The site on A-type ATP synthase subunit F, from Archaea, poses a problem of nonpolar fit. Its helices and strands present mostly aliphatic side chains, methionines and phenylalanines, which a binder has to shield from water with few charged groups to guide it. The binder here is a helical minibinder of 94 residues. All structures are predicted, and every change in binding is a model's judgment of them rather than a measurement.

Target: MLEVVVVGTPRFVLGFQLAGIRKTYEVENDPFNKIKEVMSDQNIGIIITDEESMSKLDEHDRLDMESSVKPVFMVLSEEATSDTLKKMIKKSIGVDLMD

Starting binder: MSEKEILEEALEALINVLEDMEEKKKELEEGEGIDEDEVGGFIFANAGEYMLKLLNQLAEKVKKFPNVSEELLERYKELKERFEELLERAKKNQ

Each design modifies the reference, the best binder so far. Substitutions always refer to binder positions.

## Design 1

M51F and L54A in helix 2 and L87E in helix 3 modify the starting binder, which has no reliable placement on the target. Predicted binding is essentially unchanged. The placement remains uncertain, and the start stays the reference.

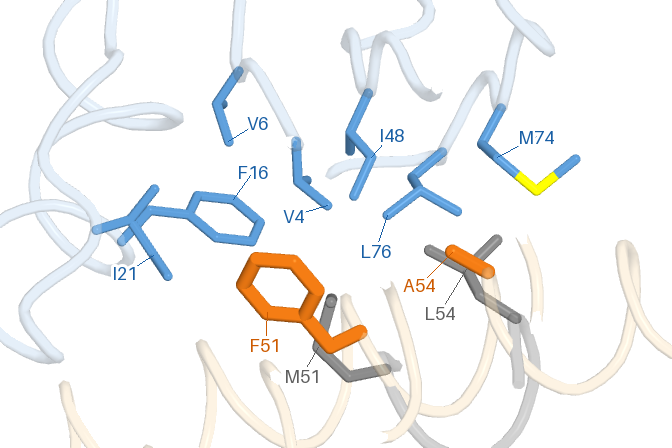
M51F and L54A near target F16, I48 and M74, with old side chains gray, new ones orange and target residues blue. Each close-up shows one of several predicted models, with close polar atoms joined by dashes; some don't hold up in repeat predictions, and the text doesn't count them.

## Design 2

V17A in helix 1 and Y50L in helix 2 shrink two residues whose contacts are undefined. Predicted binding is much stronger, and this becomes the reference. The binder now settles with A17 against target V4 and L50 against target F16 and L76. Smaller nonpolar groups probably let the helices approach closely, though neither substitution is tested alone.

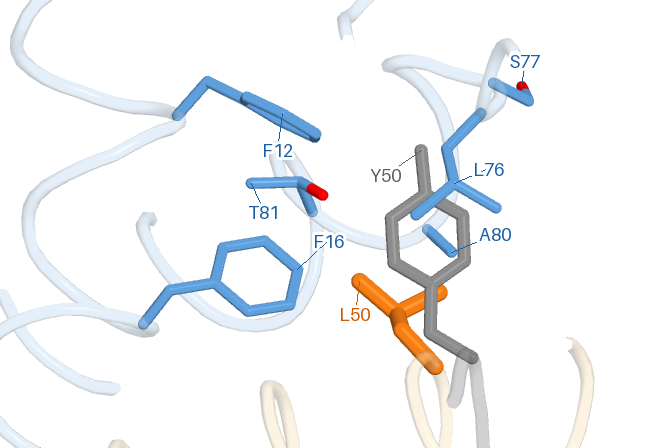
Y50L among target F12, F16 and L76.

## Design 3

K24Y changes a helix 1 lysine lying against target A19 and G20. In helix 2, G40I replaces a residue without lasting contact, and Q57M one that grazes target M74. Together they are predicted to diminish binding sharply. Y24 adds target L18 and binder L58 reaches target M74, but binder D20 loses its salt bridge to target R22. Added bulk may shift the helices.

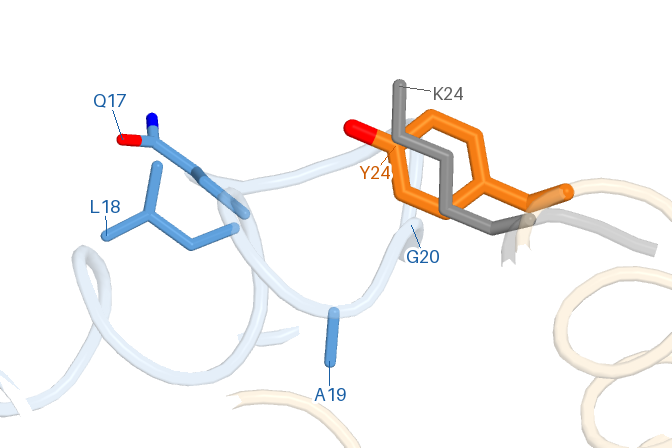
K24Y beside target L18, A19 and G20.

## Design 4

V39T, F44M and L54M all fall in helix 2, where V39 brushes target S92, F44 meets target A19, and L54 covers target I48, M74 and L76. Predicted binding is far weaker. No dependable placement remains, perhaps because flexible methionines reproduce the original packing poorly.

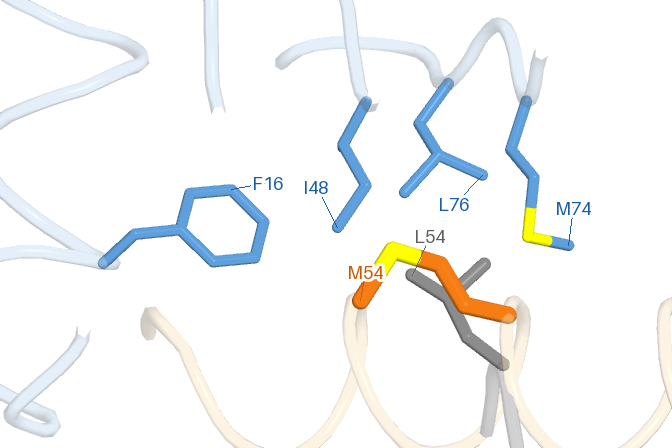
L54M with target I48, M74 and L76.

## Design 5

N16D alters a helix 1 residue that skims target M1, and E32Y a loop residue without stable contact. The pair is predicted to diminish binding greatly. The binder's position becomes uncertain, which these sparse contacts do not explain.

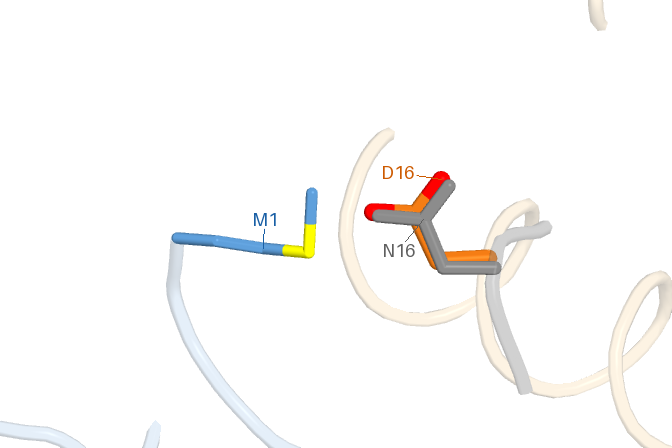
N16D next to target M1.

## Design 6

K24Y returns at the contact with target A19 and G20, now with F65M at a noncontacting loop position. Predicted binding is weaker. Y24 keeps both neighbors, so the ring seems to offer little over lysine, although its effect is not isolated.

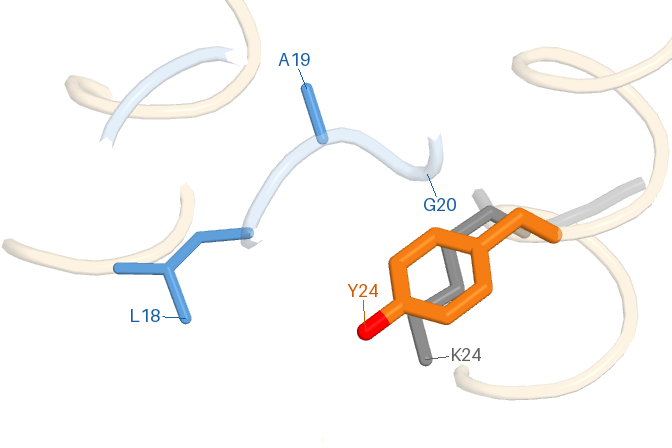
K24Y near target L18, A19 and G20.

## Design 7

I6T and A17I change helix 1 residues resting on target V69 and K70, and on target V4, respectively. E38V changes a noncontacting helix 2 residue. Predicted binding is much weaker, with no trustworthy pose. Threonine may supply too little nonpolar surface, and isoleucine may crowd the space that alanine fits.

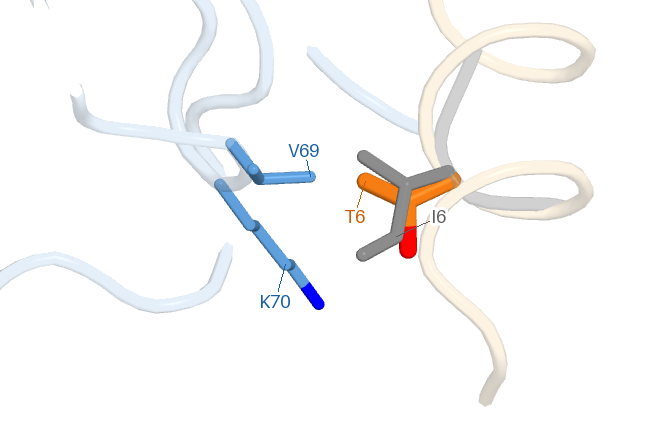
I6T beside target V69 and K70.

## Design 8

A10S adds a hydroxyl where helix 1 meets target I46 and V72, while K53E reverses a helix 2 charge with no steady target partner. This combination is predicted to diminish binding severely. Without a credible pose, the contacts cannot show which substitution is responsible.

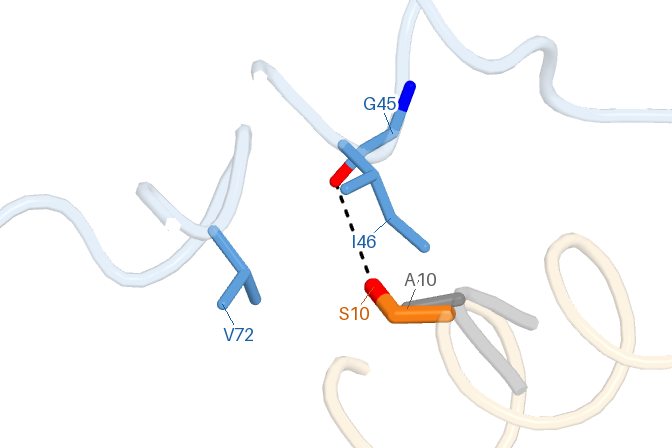
A10S with target G45, I46 and V72.

## Design 9

E36P places proline at a noncontacting loop position, and F42E replaces a helix 2 ring lying on target M88 and K91. Predicted binding comes out far weaker. Neither new residue holds a target contact, so the packing lost at position 42 may go uncompensated in this setting.

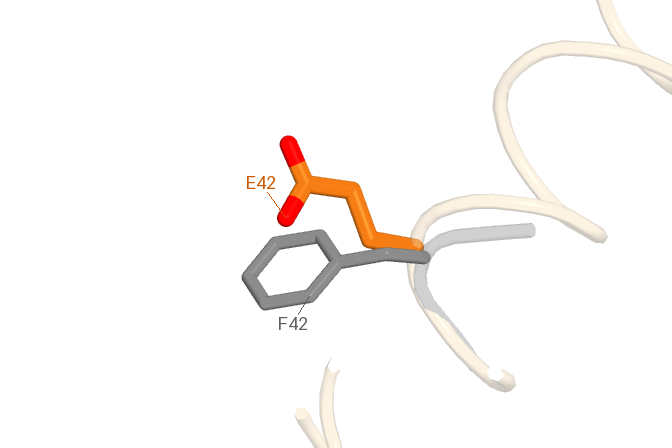
F42E, with the old binder laid onto the new pose and no target residue near enough to draw.

## Design 10

I34L in a loop, A45F in helix 2 and F83K in helix 3 all replace residues without persistent target contacts. They are predicted to diminish binding heavily. The binder has no clear placement, possibly because a new ring and a new charge disturb its own fold.

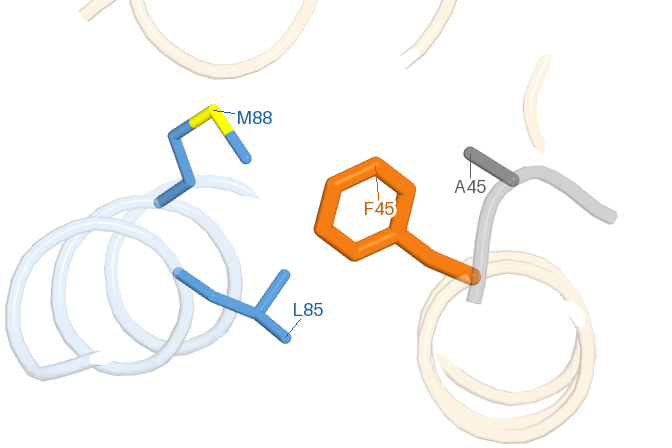
A45F near target L85 and M88.

## Design 11

D20E lengthens the salt-bridge partner of target R22. F42H alters the ring on target M88 and K91, and L50F enlarges the leucine on target F16 and L76. Predicted binding is much weaker, and the pose is unresolved. Like the starting tyrosine, phenylalanine may be too bulky at position 50, though the other substitutions could contribute.

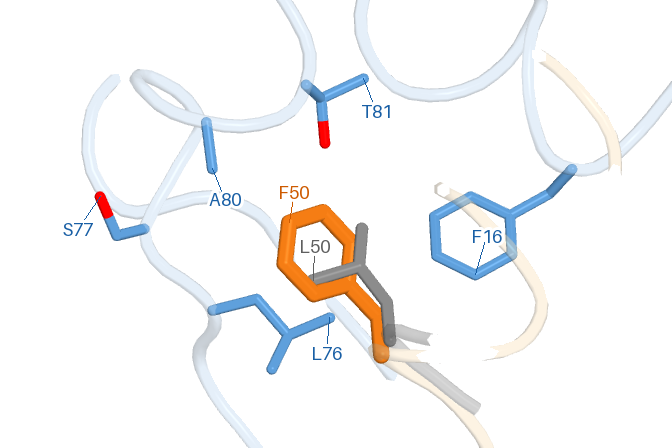
L50F beside target F16, L76 and T81.

## Design 12

A10S, at the contact with target I46 and V72, joins E36P in the noncontacting loop and L54A, which trims the leucine on target I48, M74 and L76. The set is predicted to boost binding and replaces design 2 as the reference.

S10 hydrogen-bonds to the backbone of target G45 and still touches target I46, while A54 retains target I48 and M74. Binder E3 gains target V69, and binder L7 gains target V69 and V72, although the salt bridge from binder D20 disappears. A smaller residue 54 may let the helices reseat so that the serine hydroxyl finds a partner. Each substitution appears earlier without a gain, suggesting that context matters.

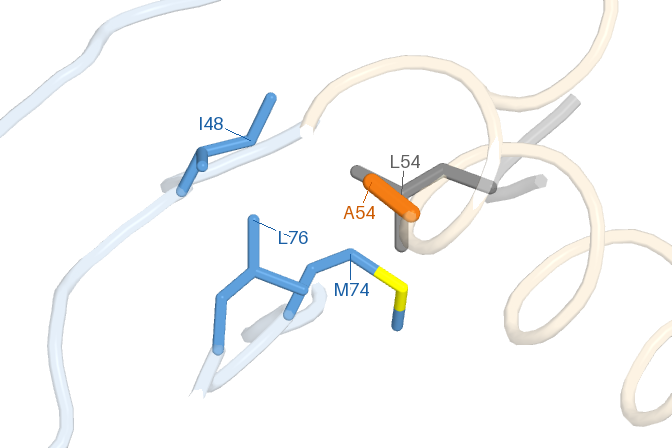
L54A facing target I48, M74 and L76.

## Design 13

E9V, L14W and M21Y run along helix 1, where E9 touches target L2, L14 target V4 and I46, and M21 target A19 and I21. Predicted binding is far weaker. W14 spans target V4, F16, I21 and I48, but Y21 keeps only target A19. Binder V9 and A13 lose target L2, and binder I6 and L7 lose target V69. The large rings may pry the start of the helix away.

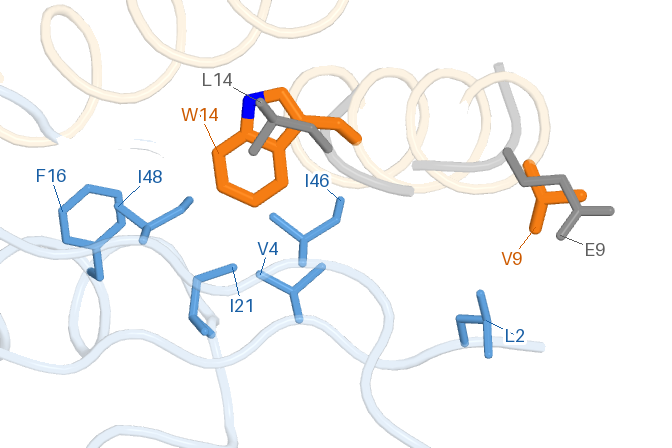
L14W and E9V among target L2, V4, F16 and I48.

## Design 14

E49D shortens a side chain hydrogen-bonded to the backbone of target S82, and M51P replaces one nestled against target F16 and I48. These are predicted to diminish binding drastically. No reliable pose survives, plausibly because proline disrupts helix 2 and aspartate has less reach.

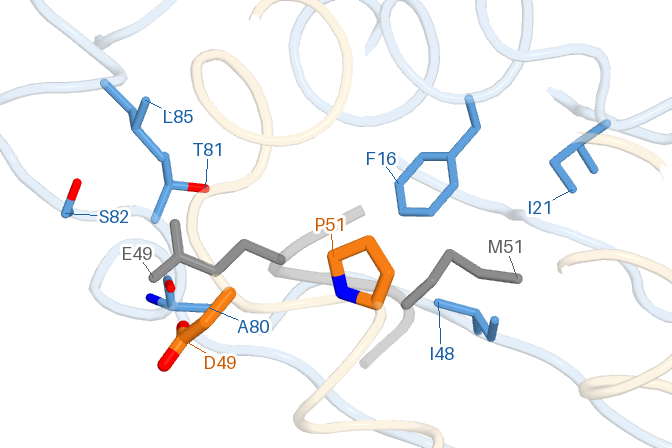
M51P and E49D laid onto the earlier design's pose, near target F16, I48 and S82.

## Design 15

I6R and L7I alter residues that share target V69 and also touch target K70 and V72, respectively. N46Y replaces a helix 2 hydrogen-bond partner of target T81. Predicted binding is much weaker. Y46 hydrogen-bonds to target E78 and gains packing, but R6 sits near the like charge of target K70, and I7 only grazes target V72. Repulsion and looser helix 1 packing probably outweigh the gains.

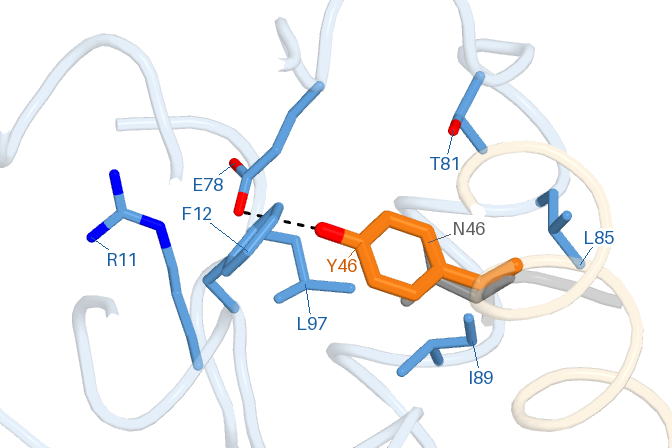
N46Y with target E78, T81, I89 and L97.

## Design 16

A17L enlarges the residue on target V4, and L50F the one among target F12, F16, L76 and A80. The pair is predicted to diminish binding steeply, leaving no convincing placement. Both positions are bulky again, as at the start, which supports a size limit at one or both.

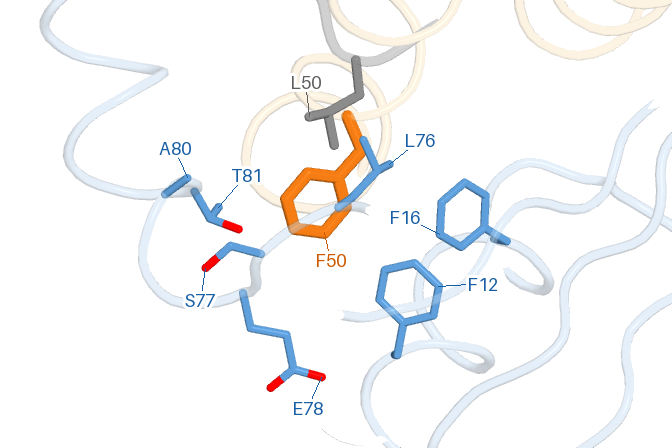
L50F among target F12, F16, L76 and A80.

## Design 17

E12S changes a helix 1 residue that brushes target M1. F42E removes the ring on target M88, I89 and S92, and Q57M replaces a glutamine skimming target M74, V75 and L76. Predicted binding is stronger, making this the reference. S12 has no lasting contact, E42 keeps target M88, and M57 settles on target M74. Methionine plausibly suits that nonpolar strand better than an amide, but credit cannot be assigned, and both F42E and Q57M also occur in designs predicted to bind far more weakly.

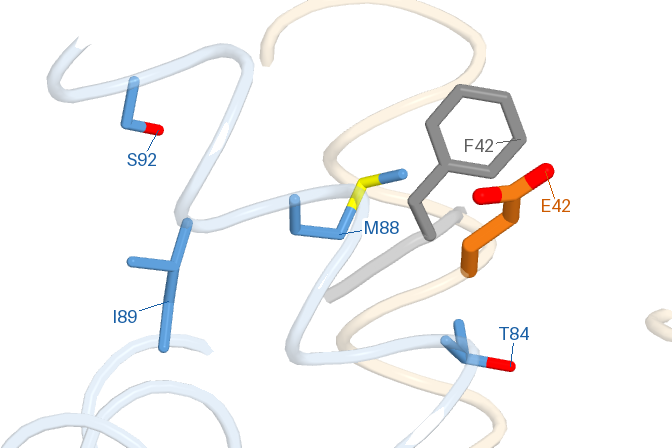
F42E near target M88, I89 and S92.

## The resulting binder

Design 17 is the best overall, with a confidently modelled interface and far stronger predicted binding than the start. It carries A10S, E12S, V17A, E36P, F42E, Y50L, L54A and Q57M.

Final binder: MSEKEILEESLSALINALEDMEEKKKELEEGEGIDPDEVGGEIFANAGELMLKALNMLAEKVKKFPNVSEELLERYKELKERFEELLERAKKNQ

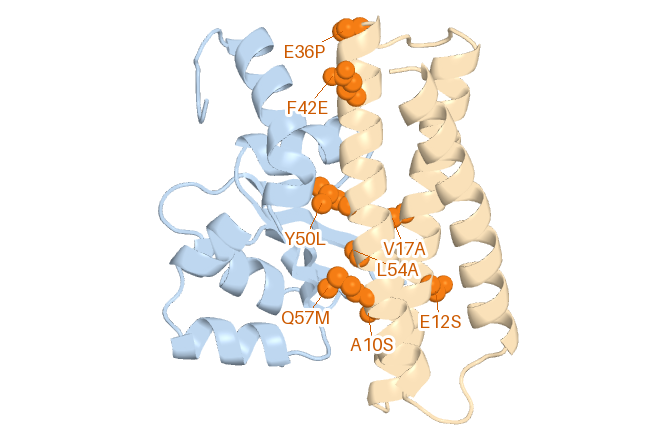
The final complex, with the target pale blue, the binder pale orange and side chains that differ from the start as orange spheres.

The predictions favor two helices presenting closely fitted, mostly nonpolar side chains. On binder helix 1, aliphatic I6 and L7 cover target V69, L14 and a small A17 meet target V4, and M21 lies on target A19 and I21. Binder S10 offers a compact hydrogen-bond partner for the backbone of target G45. On binder helix 2, L50 fits among target F12, F16 and L76, and M51 covers target F16 and I48. A small A54, with nonpolar M57 and L58, packs around target M74.

The predictions disfavor designs with larger residues at binder position 17, aromatic rings at 14, 21, 24 or 50, positive charge at 6 beside target K70, or proline within helix 2. These preferences are inferred from grouped substitutions, so each is best judged together with the changes that accompany it.